Researcher: The target is the toxin RelG from Bacillota, with this sequence: MYYKVIYSKEAFKQLKKMDNHNKLYILSWIDKNLEDCNDPYERGKSLKEQFEGSIRYRVGDYRIITDIQVDKSLILVVNIEHRSKVYR

The starting minibinder is: MSEEEKKRLLIEALGKVNPEYRKEFEEVAKRVPPEVDADQLLFLFAIKLLKFPGASSKEGIEQRIEKLEEVAELFDEEDVEIVRRALEEAKNQ

This is the structural model for those sequences.
């Protein structure tokens, strides 16, 4: 079973704001690692158990937040955000 | 007009840019749940159209904008404007 990637309106807006180099880097990473993948959980870190299906991926200085819809073999990219450099 | 008809018209219009993209768009549309509306597919297909803007000619990007305009009034004007601006920026690179 292969997963297909879809993008939220917010994720598209975030990609549009990126410079071309980072946008292509992020999109190429998604194509290589998520598009048509068998197991989206292997490459990412799951959020808390109460948010089952939510996975965060670290790609350079960015976080990619997804919602995995296993029964539909879909990965919804919800947000793409620059990592905070402030300690938490 | 139904969401399914909007999706069909979207695929038909944007697929004219590249026959291989049309086939891919049709396959994706079959797999997305019905809850994914036509505007969400617009963003997905826009990503495909923009992925390699440096490999596309100015004329090729202008063609993509023309195909978007064929279906623009079927969609939320804000969503179309976001996609249109992204294509215009890619043209100027």

Modeller: All the structures and binding effects discussed here are predicted by computation, and none is measured.

Researcher: What does I47→L/P53→E/E78→R/E89→N do to the binder?

Modeller: It is predicted to be damaging, and no reliable pose emerges. In the starting design, our template, I47 rests against target Y7, F12 and L27, and E78 forms a salt bridge with target K9. Arginine may repel that lysine, though any of the four substitutions could contribute.

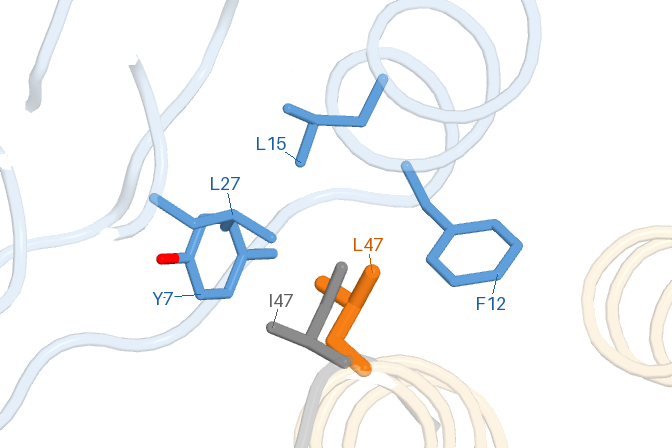
I47→L near target Y7, F12, L15 and L27, with the old side chain gray, the new one orange and target residues blue. The close-ups each come from a single predicted structure, whose polar contacts are dashed; a bond that most other predictions lack is treated as absent in the text.

Researcher: And P33→D/A86→V?

Modeller: That comes out behind in the prediction, with its placement uncertain. P33 lies against target K72 and L74, and A86 against target F12 and K16. Aspartate may suit the leucine poorly, or valine may crowd helix 5.

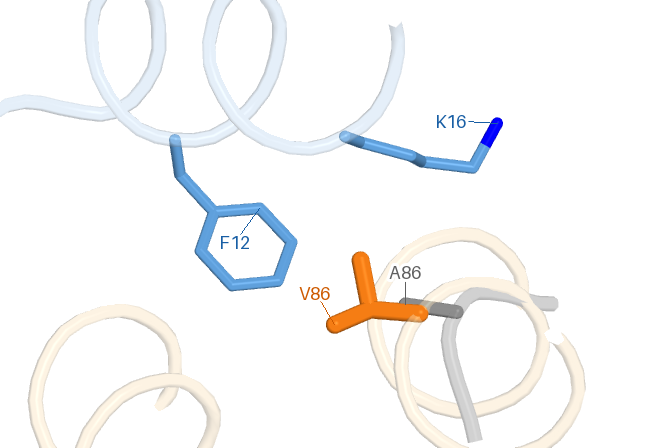
A86→V beside target F12 and K16.

Researcher: How about F43→W/I47→V, both in helix 3?

Modeller: This variant comes out far ahead in the prediction and becomes the template. Tryptophan keeps phenylalanine's contacts with target K9 and F12 and adds Y7 and S8, while the smaller valine still meets target Y7, F12 and L27. The broader ring plausibly covers more surface, but the two effects cannot be separated.

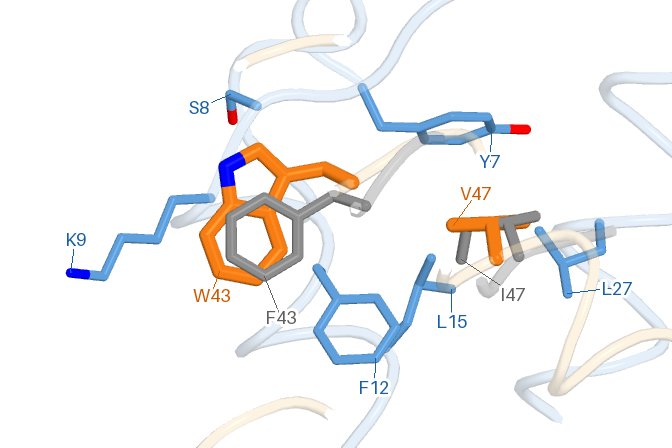
F43→W/I47→V among target Y7, S8, K9, F12, L15 and L27.

Researcher: What about R31→E/E35→N/L50→F/R85→E?

Modeller: It is predicted to be advantageous, so all four carry forward. Where L50 touches only target F12, phenylalanine also reaches L15, K16, K23 and L27. E85 pairs with target K16, and N35 meets target K72. These gains seem to outweigh the costs, which include losing R31's hydrogen bonds to the target backbone and placing E31 near the target's like-charged E35.

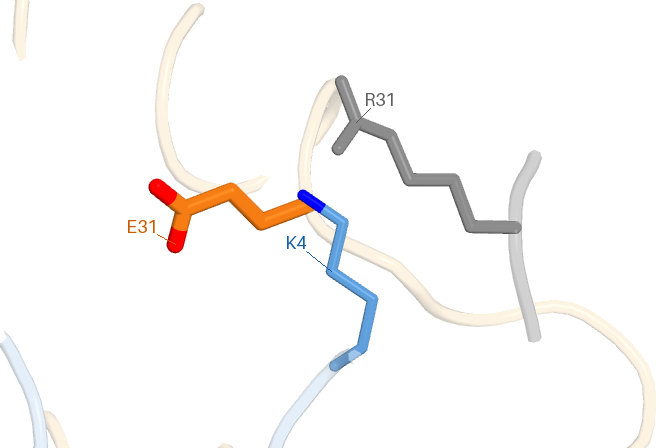
R31→E beside target K4.

Researcher: What happens with A46→P/E78→R?

Modeller: The prediction puts it far behind, without a dependable pose. A46 sits against target F12 from within helix 3, which proline would probably distort. Arginine again removes an acidic partner for target K9.

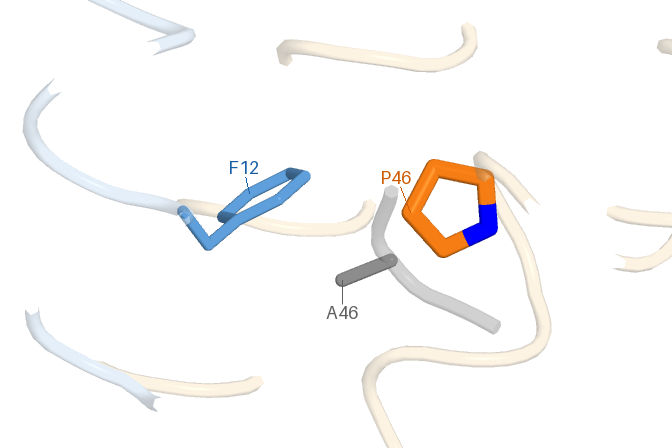
A46→P beside target F12.

Researcher: And W43→R/V47→Q/F50→R/E78→K?

Modeller: This is predicted to be severely damaging, and the binder finds no convincing placement. Three nonpolar side chains around target F12 become polar or charged. The added positive charge probably also suits this lysine-rich face poorly.

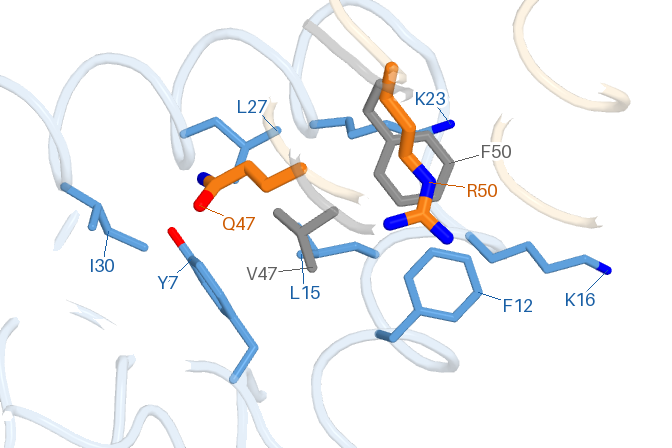
F50→R/V47→Q near target Y7, F12, L15, K16, K23 and L27.

Researcher: How does N35→S/L44→N/F50→W/Q93→K fare?

Modeller: It falls far behind in the prediction. Tryptophan reaches the same target residues as F50, and serine still touches target K72. However, position 44 trades target Y7 for I6, V47 loses target L15, and position 93 loses its faint touch on target N20. Poorer nonpolar packing may contribute, but these small shifts hardly explain so large a drop.

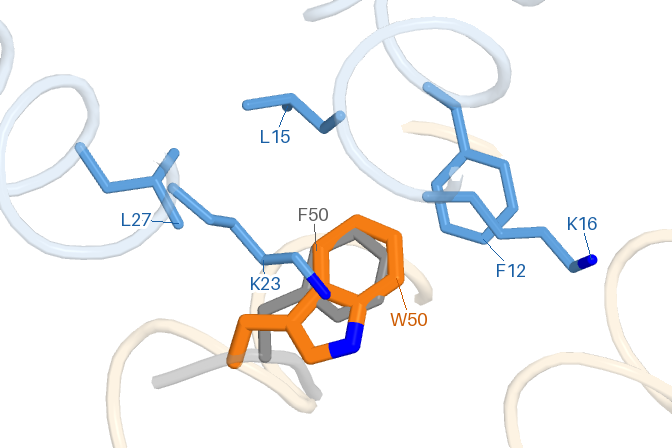
F50→W among target F12, L15, K16, K23 and L27.

Researcher: What of N35→M/L44→V/A46→S/I82→M?

Modeller: That is predicted to be damaging. Positions 35, 46 and 82 keep their partners, but the shorter V44 meets target I6 instead of Y7, and E78's salt bridge to target K9 disappears. Either loss could matter.

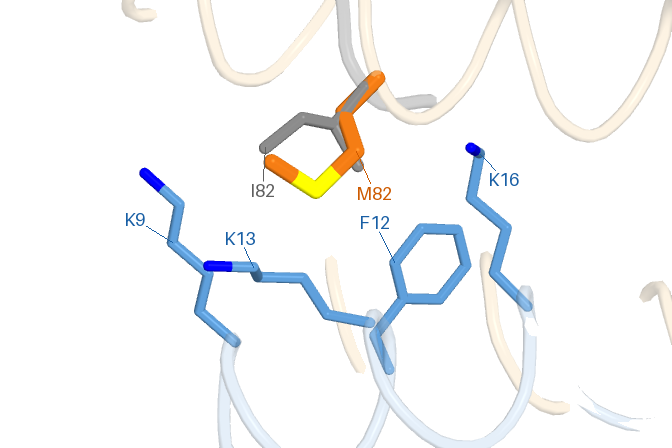
I82→M near target K9, F12, K13 and K16.

Researcher: And Q40→A/W43→Y/F50→T/E85→R?

Modeller: It comes out far behind, with no trustworthy predicted pose. Both aromatic residues flanking target F12 are replaced by smaller ones, and E85's attraction to target K16 becomes a likely repulsion. Q40 only grazes target I6 and Y7, so it has less contact to lose.

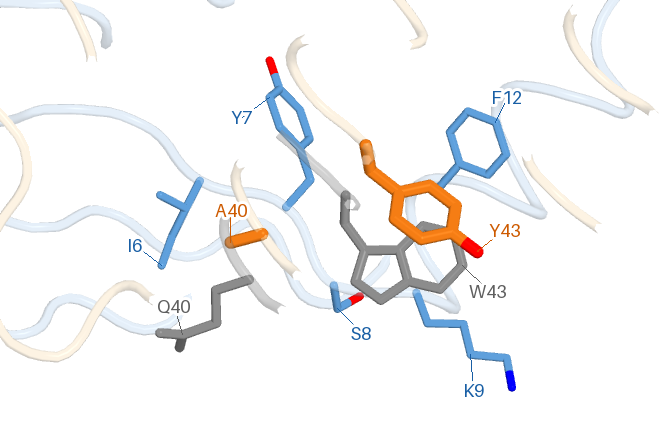
W43→Y/Q40→A near target I6, Y7, S8, K9 and F12.

Researcher: What does N35→D/E89→L give?

Modeller: The prediction places it behind the template. Aspartate adds a salt bridge to target K72, and leucine brushes target K16 much as E89 does. The contacts do not explain the decline, but they show that an extra ion pair need not improve a design.

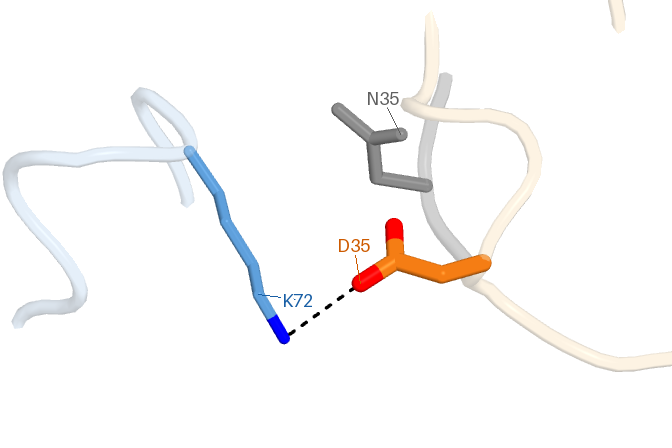
N35→D beside target K72.

Researcher: How about P33→S/F45→L?

Modeller: This pair is predicted to be advantageous and gives the new template. Neither new side chain steadily touches the target. P33's contacts with target K4 and L74 pass to V32, while A86 loses target F12. The benefit may be indirect, perhaps through how the end of helix 2 settles.

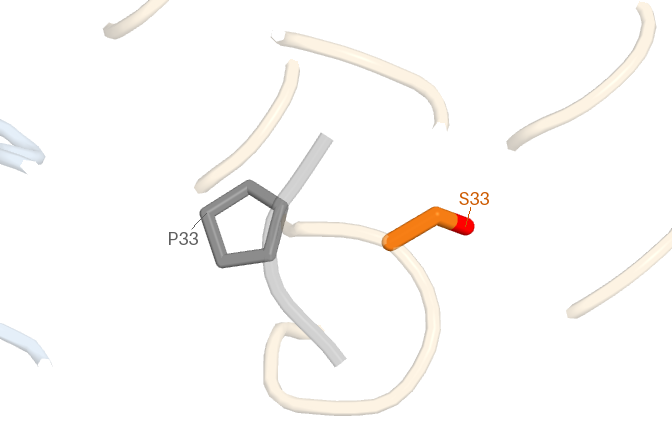
P33→S, with no target residue close enough to be drawn.

Researcher: And N35→K/W43→N/L44→V/F50→L?

Modeller: That comes out far behind in the prediction. K35 and N43 hydrogen-bond to the target backbone at K72 and Y7, respectively. But W43's packing against target S8, K9 and F12 is gone, L50 retains only target F12, and V44 again swaps target Y7 for I6. The new polar contacts apparently cannot replace broad aromatic coverage.

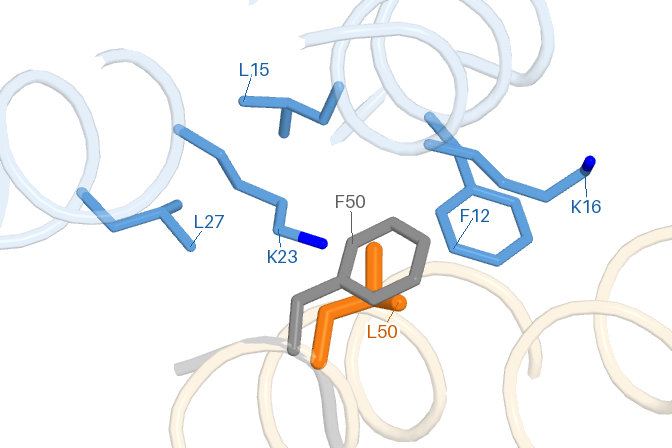
F50→L near target F12, L15, K16, K23 and L27.

Researcher: What happens with Q40→N/V83→P?

Modeller: It is predicted to be strongly damaging. Both original residues touch the target only lightly, yet the binder shifts, losing the salt bridges from E31 to target K4 and from E89 to target K16. Proline may disturb helix 5, with consequences across the interface.

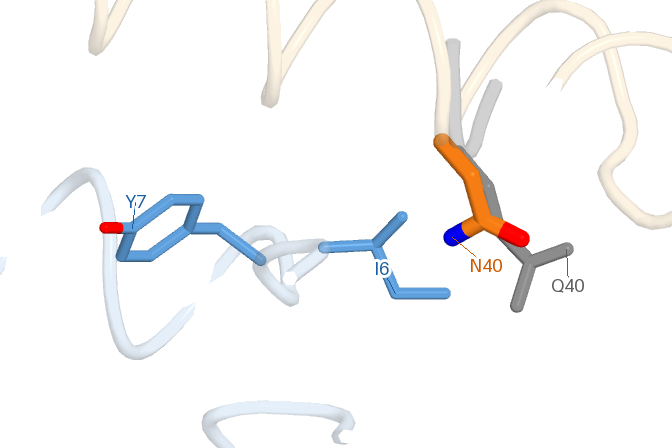
Q40→N beside target I6 and Y7.

Researcher: What about V47→E/D79→I/E89→Y/Q93→D?

Modeller: The variant lands far behind in the prediction, with no settled pose. Glutamate would put a charge among target Y7, F12, L15 and L27, where burying it is probably costly. The other substitutions remove the side chains that pair with target K9 and K16 and hydrogen-bond to target N20.

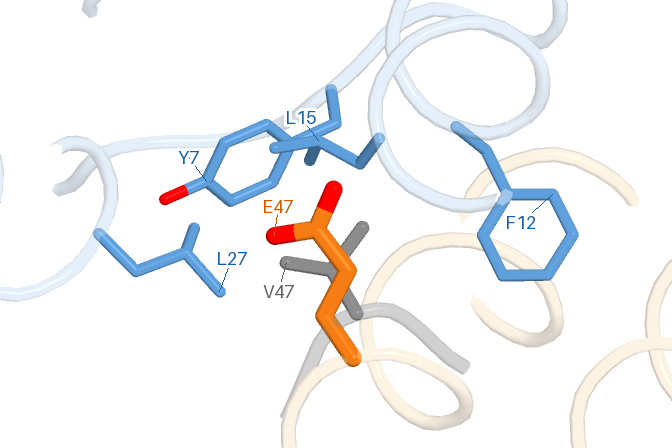
V47→E near target Y7, F12, L15 and L27.

Researcher: And A46→R/E78→D/A86→G/E89→P?

Modeller: It is predicted to be heavily damaging, and its position is unresolved. Arginine is probably too bulky for alanine's place against target F12. Glycine and proline may destabilize helix 5 where it faces target K16, and aspartate has less reach toward target K9.

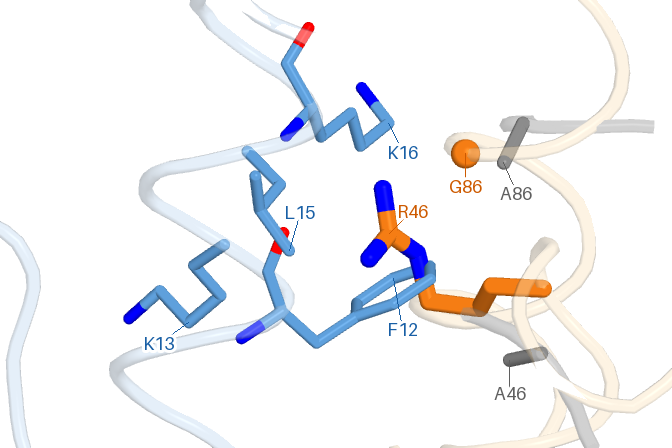
A46→R/A86→G near target F12, K13, L15 and K16.

Researcher: How does E31→K/V32→L/F50→Q/E78→Y do?

Modeller: The prediction leaves it far behind, lacking a credible pose. It removes acids paired with target K4 and K9, enlarges the valine against target L74, and replaces the ring spanning target F12, L15, K16 and K23 with a polar amide. Electrostatics and packing may both suffer.

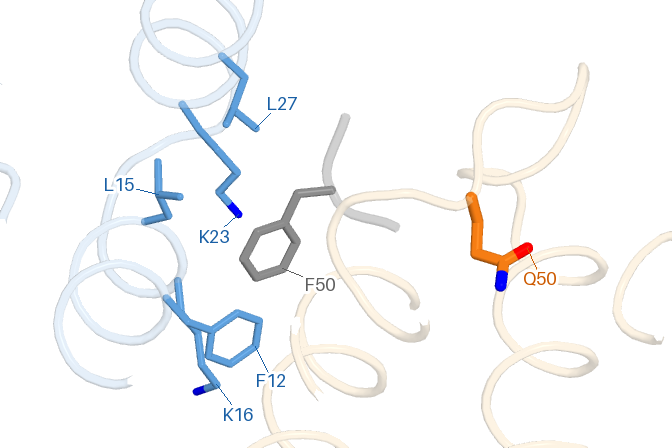
F50→Q near target F12, L15, K16, K23 and L27.

Researcher: What of V36→W/Q40→R?

Modeller: That is predicted to be very damaging, with no reliable docking. The loop residue V36 rests on target I6, and Q40 skims target I6 and Y7. Two larger side chains may not fit beside this strand.

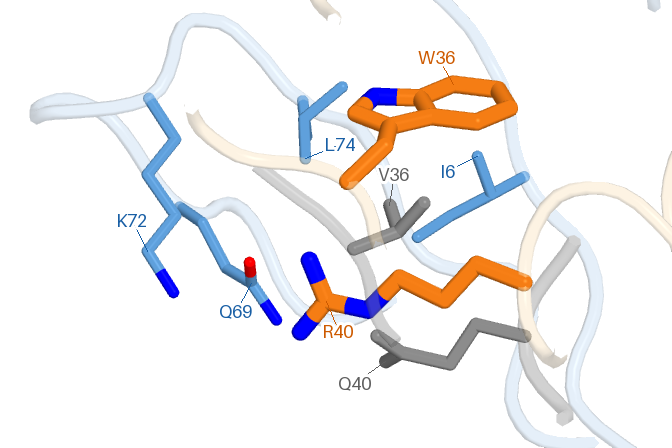
V36→W/Q40→R near target I6, Q69, K72 and L74.

Researcher: And E31→R/D79→E?

Modeller: It comes out behind in the prediction. Arginine regains a hydrogen bond to the backbone of target Y2 but gives up the salt bridge to target K4. E79 keeps aspartate's charge yet only grazes target K9, losing that bridge too, which suggests that geometry matters alongside charge.

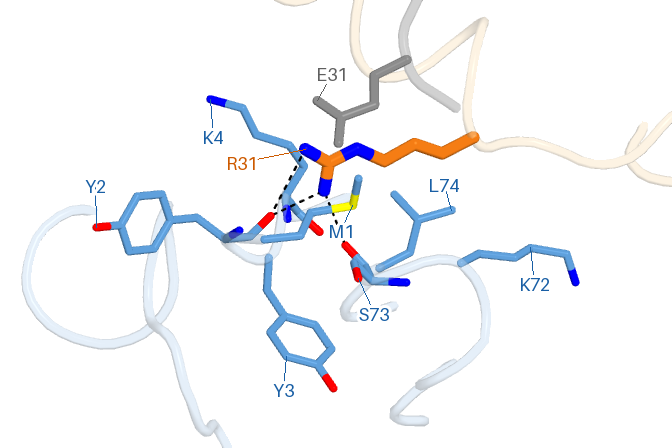
E31→R near target Y2, K4, K72, S73 and L74.

Researcher: What does E31→A/V32→A/L44→V/D79→E do?

Modeller: It is predicted to be severely damaging, with no clear pose. The alanines shorten side chains that reach target K4 and L74, while V44 and E79 repeat substitutions that accompany lost contacts with target Y7 and K9 in other variants. These losses may add up.

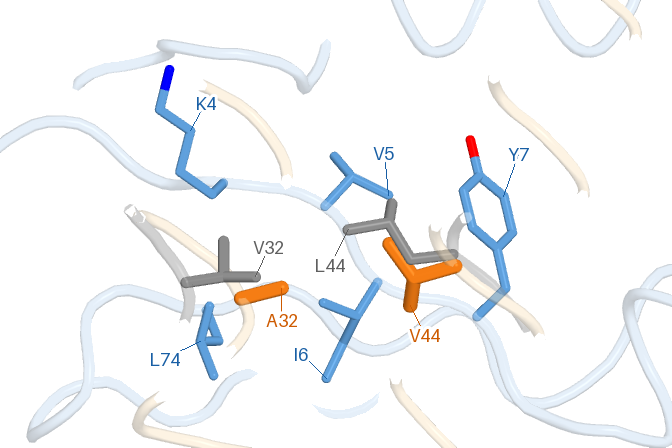
L44→V/V32→A near target K4, V5, I6, Y7 and L74.

Researcher: Which design is best overall?

Modeller: The template carrying R31→E/P33→S/E35→N/F43→W/F45→L/I47→V/L50→F/R85→E. It comes out far ahead of the start, with a confidently predicted interface. Its sequence is: MSEEEKKRLLIEALGKVNPEYRKEFEEVAKEVSPNVDADQLLWLLAVKLFKFPGASSKEGIEQRIEKLEEVAELFDEEDVEIVREALEEAKNQ

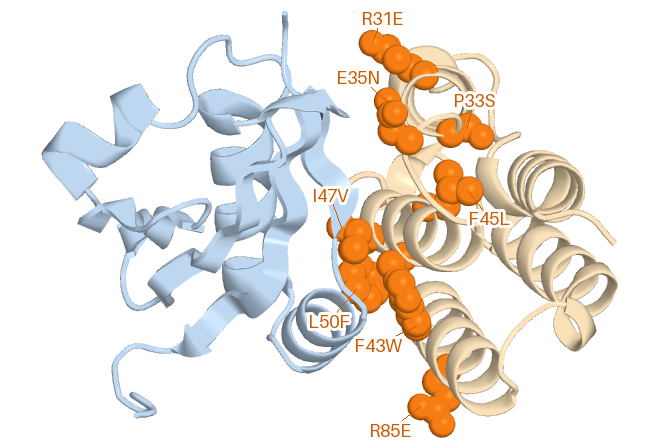
The final complex, with the target pale blue, the binder pale orange and side chains that differ from the start as orange spheres.

Researcher: What does this target want from a binder?

Modeller: The predictions favor a nonpolar centre around target F12, with acidic partners for the surrounding lysines. On binder helix 3, that means broad aromatic rings at W43 and F50, compact A46 and V47 between them, and L44 reaching target Y7. Binder I82 and A86 add packing from helix 5, while V32 and V36 cover target L74 and I6.

Around that centre, the favored design pairs E31 with target K4, E78 and D79 with target K9, and E85 and E89 with target K16. Neutral N35 meets target K72, and Q93 hydrogen-bonds to target N20.

The predictions argue against polar or charged residues in the centre, positive charges facing the lysines, prolines within helices 3 and 5, and extra bulk beside target I6. Because every variant combines substitutions, these preferences are inferred from patterns, and no single substitution's effect is established.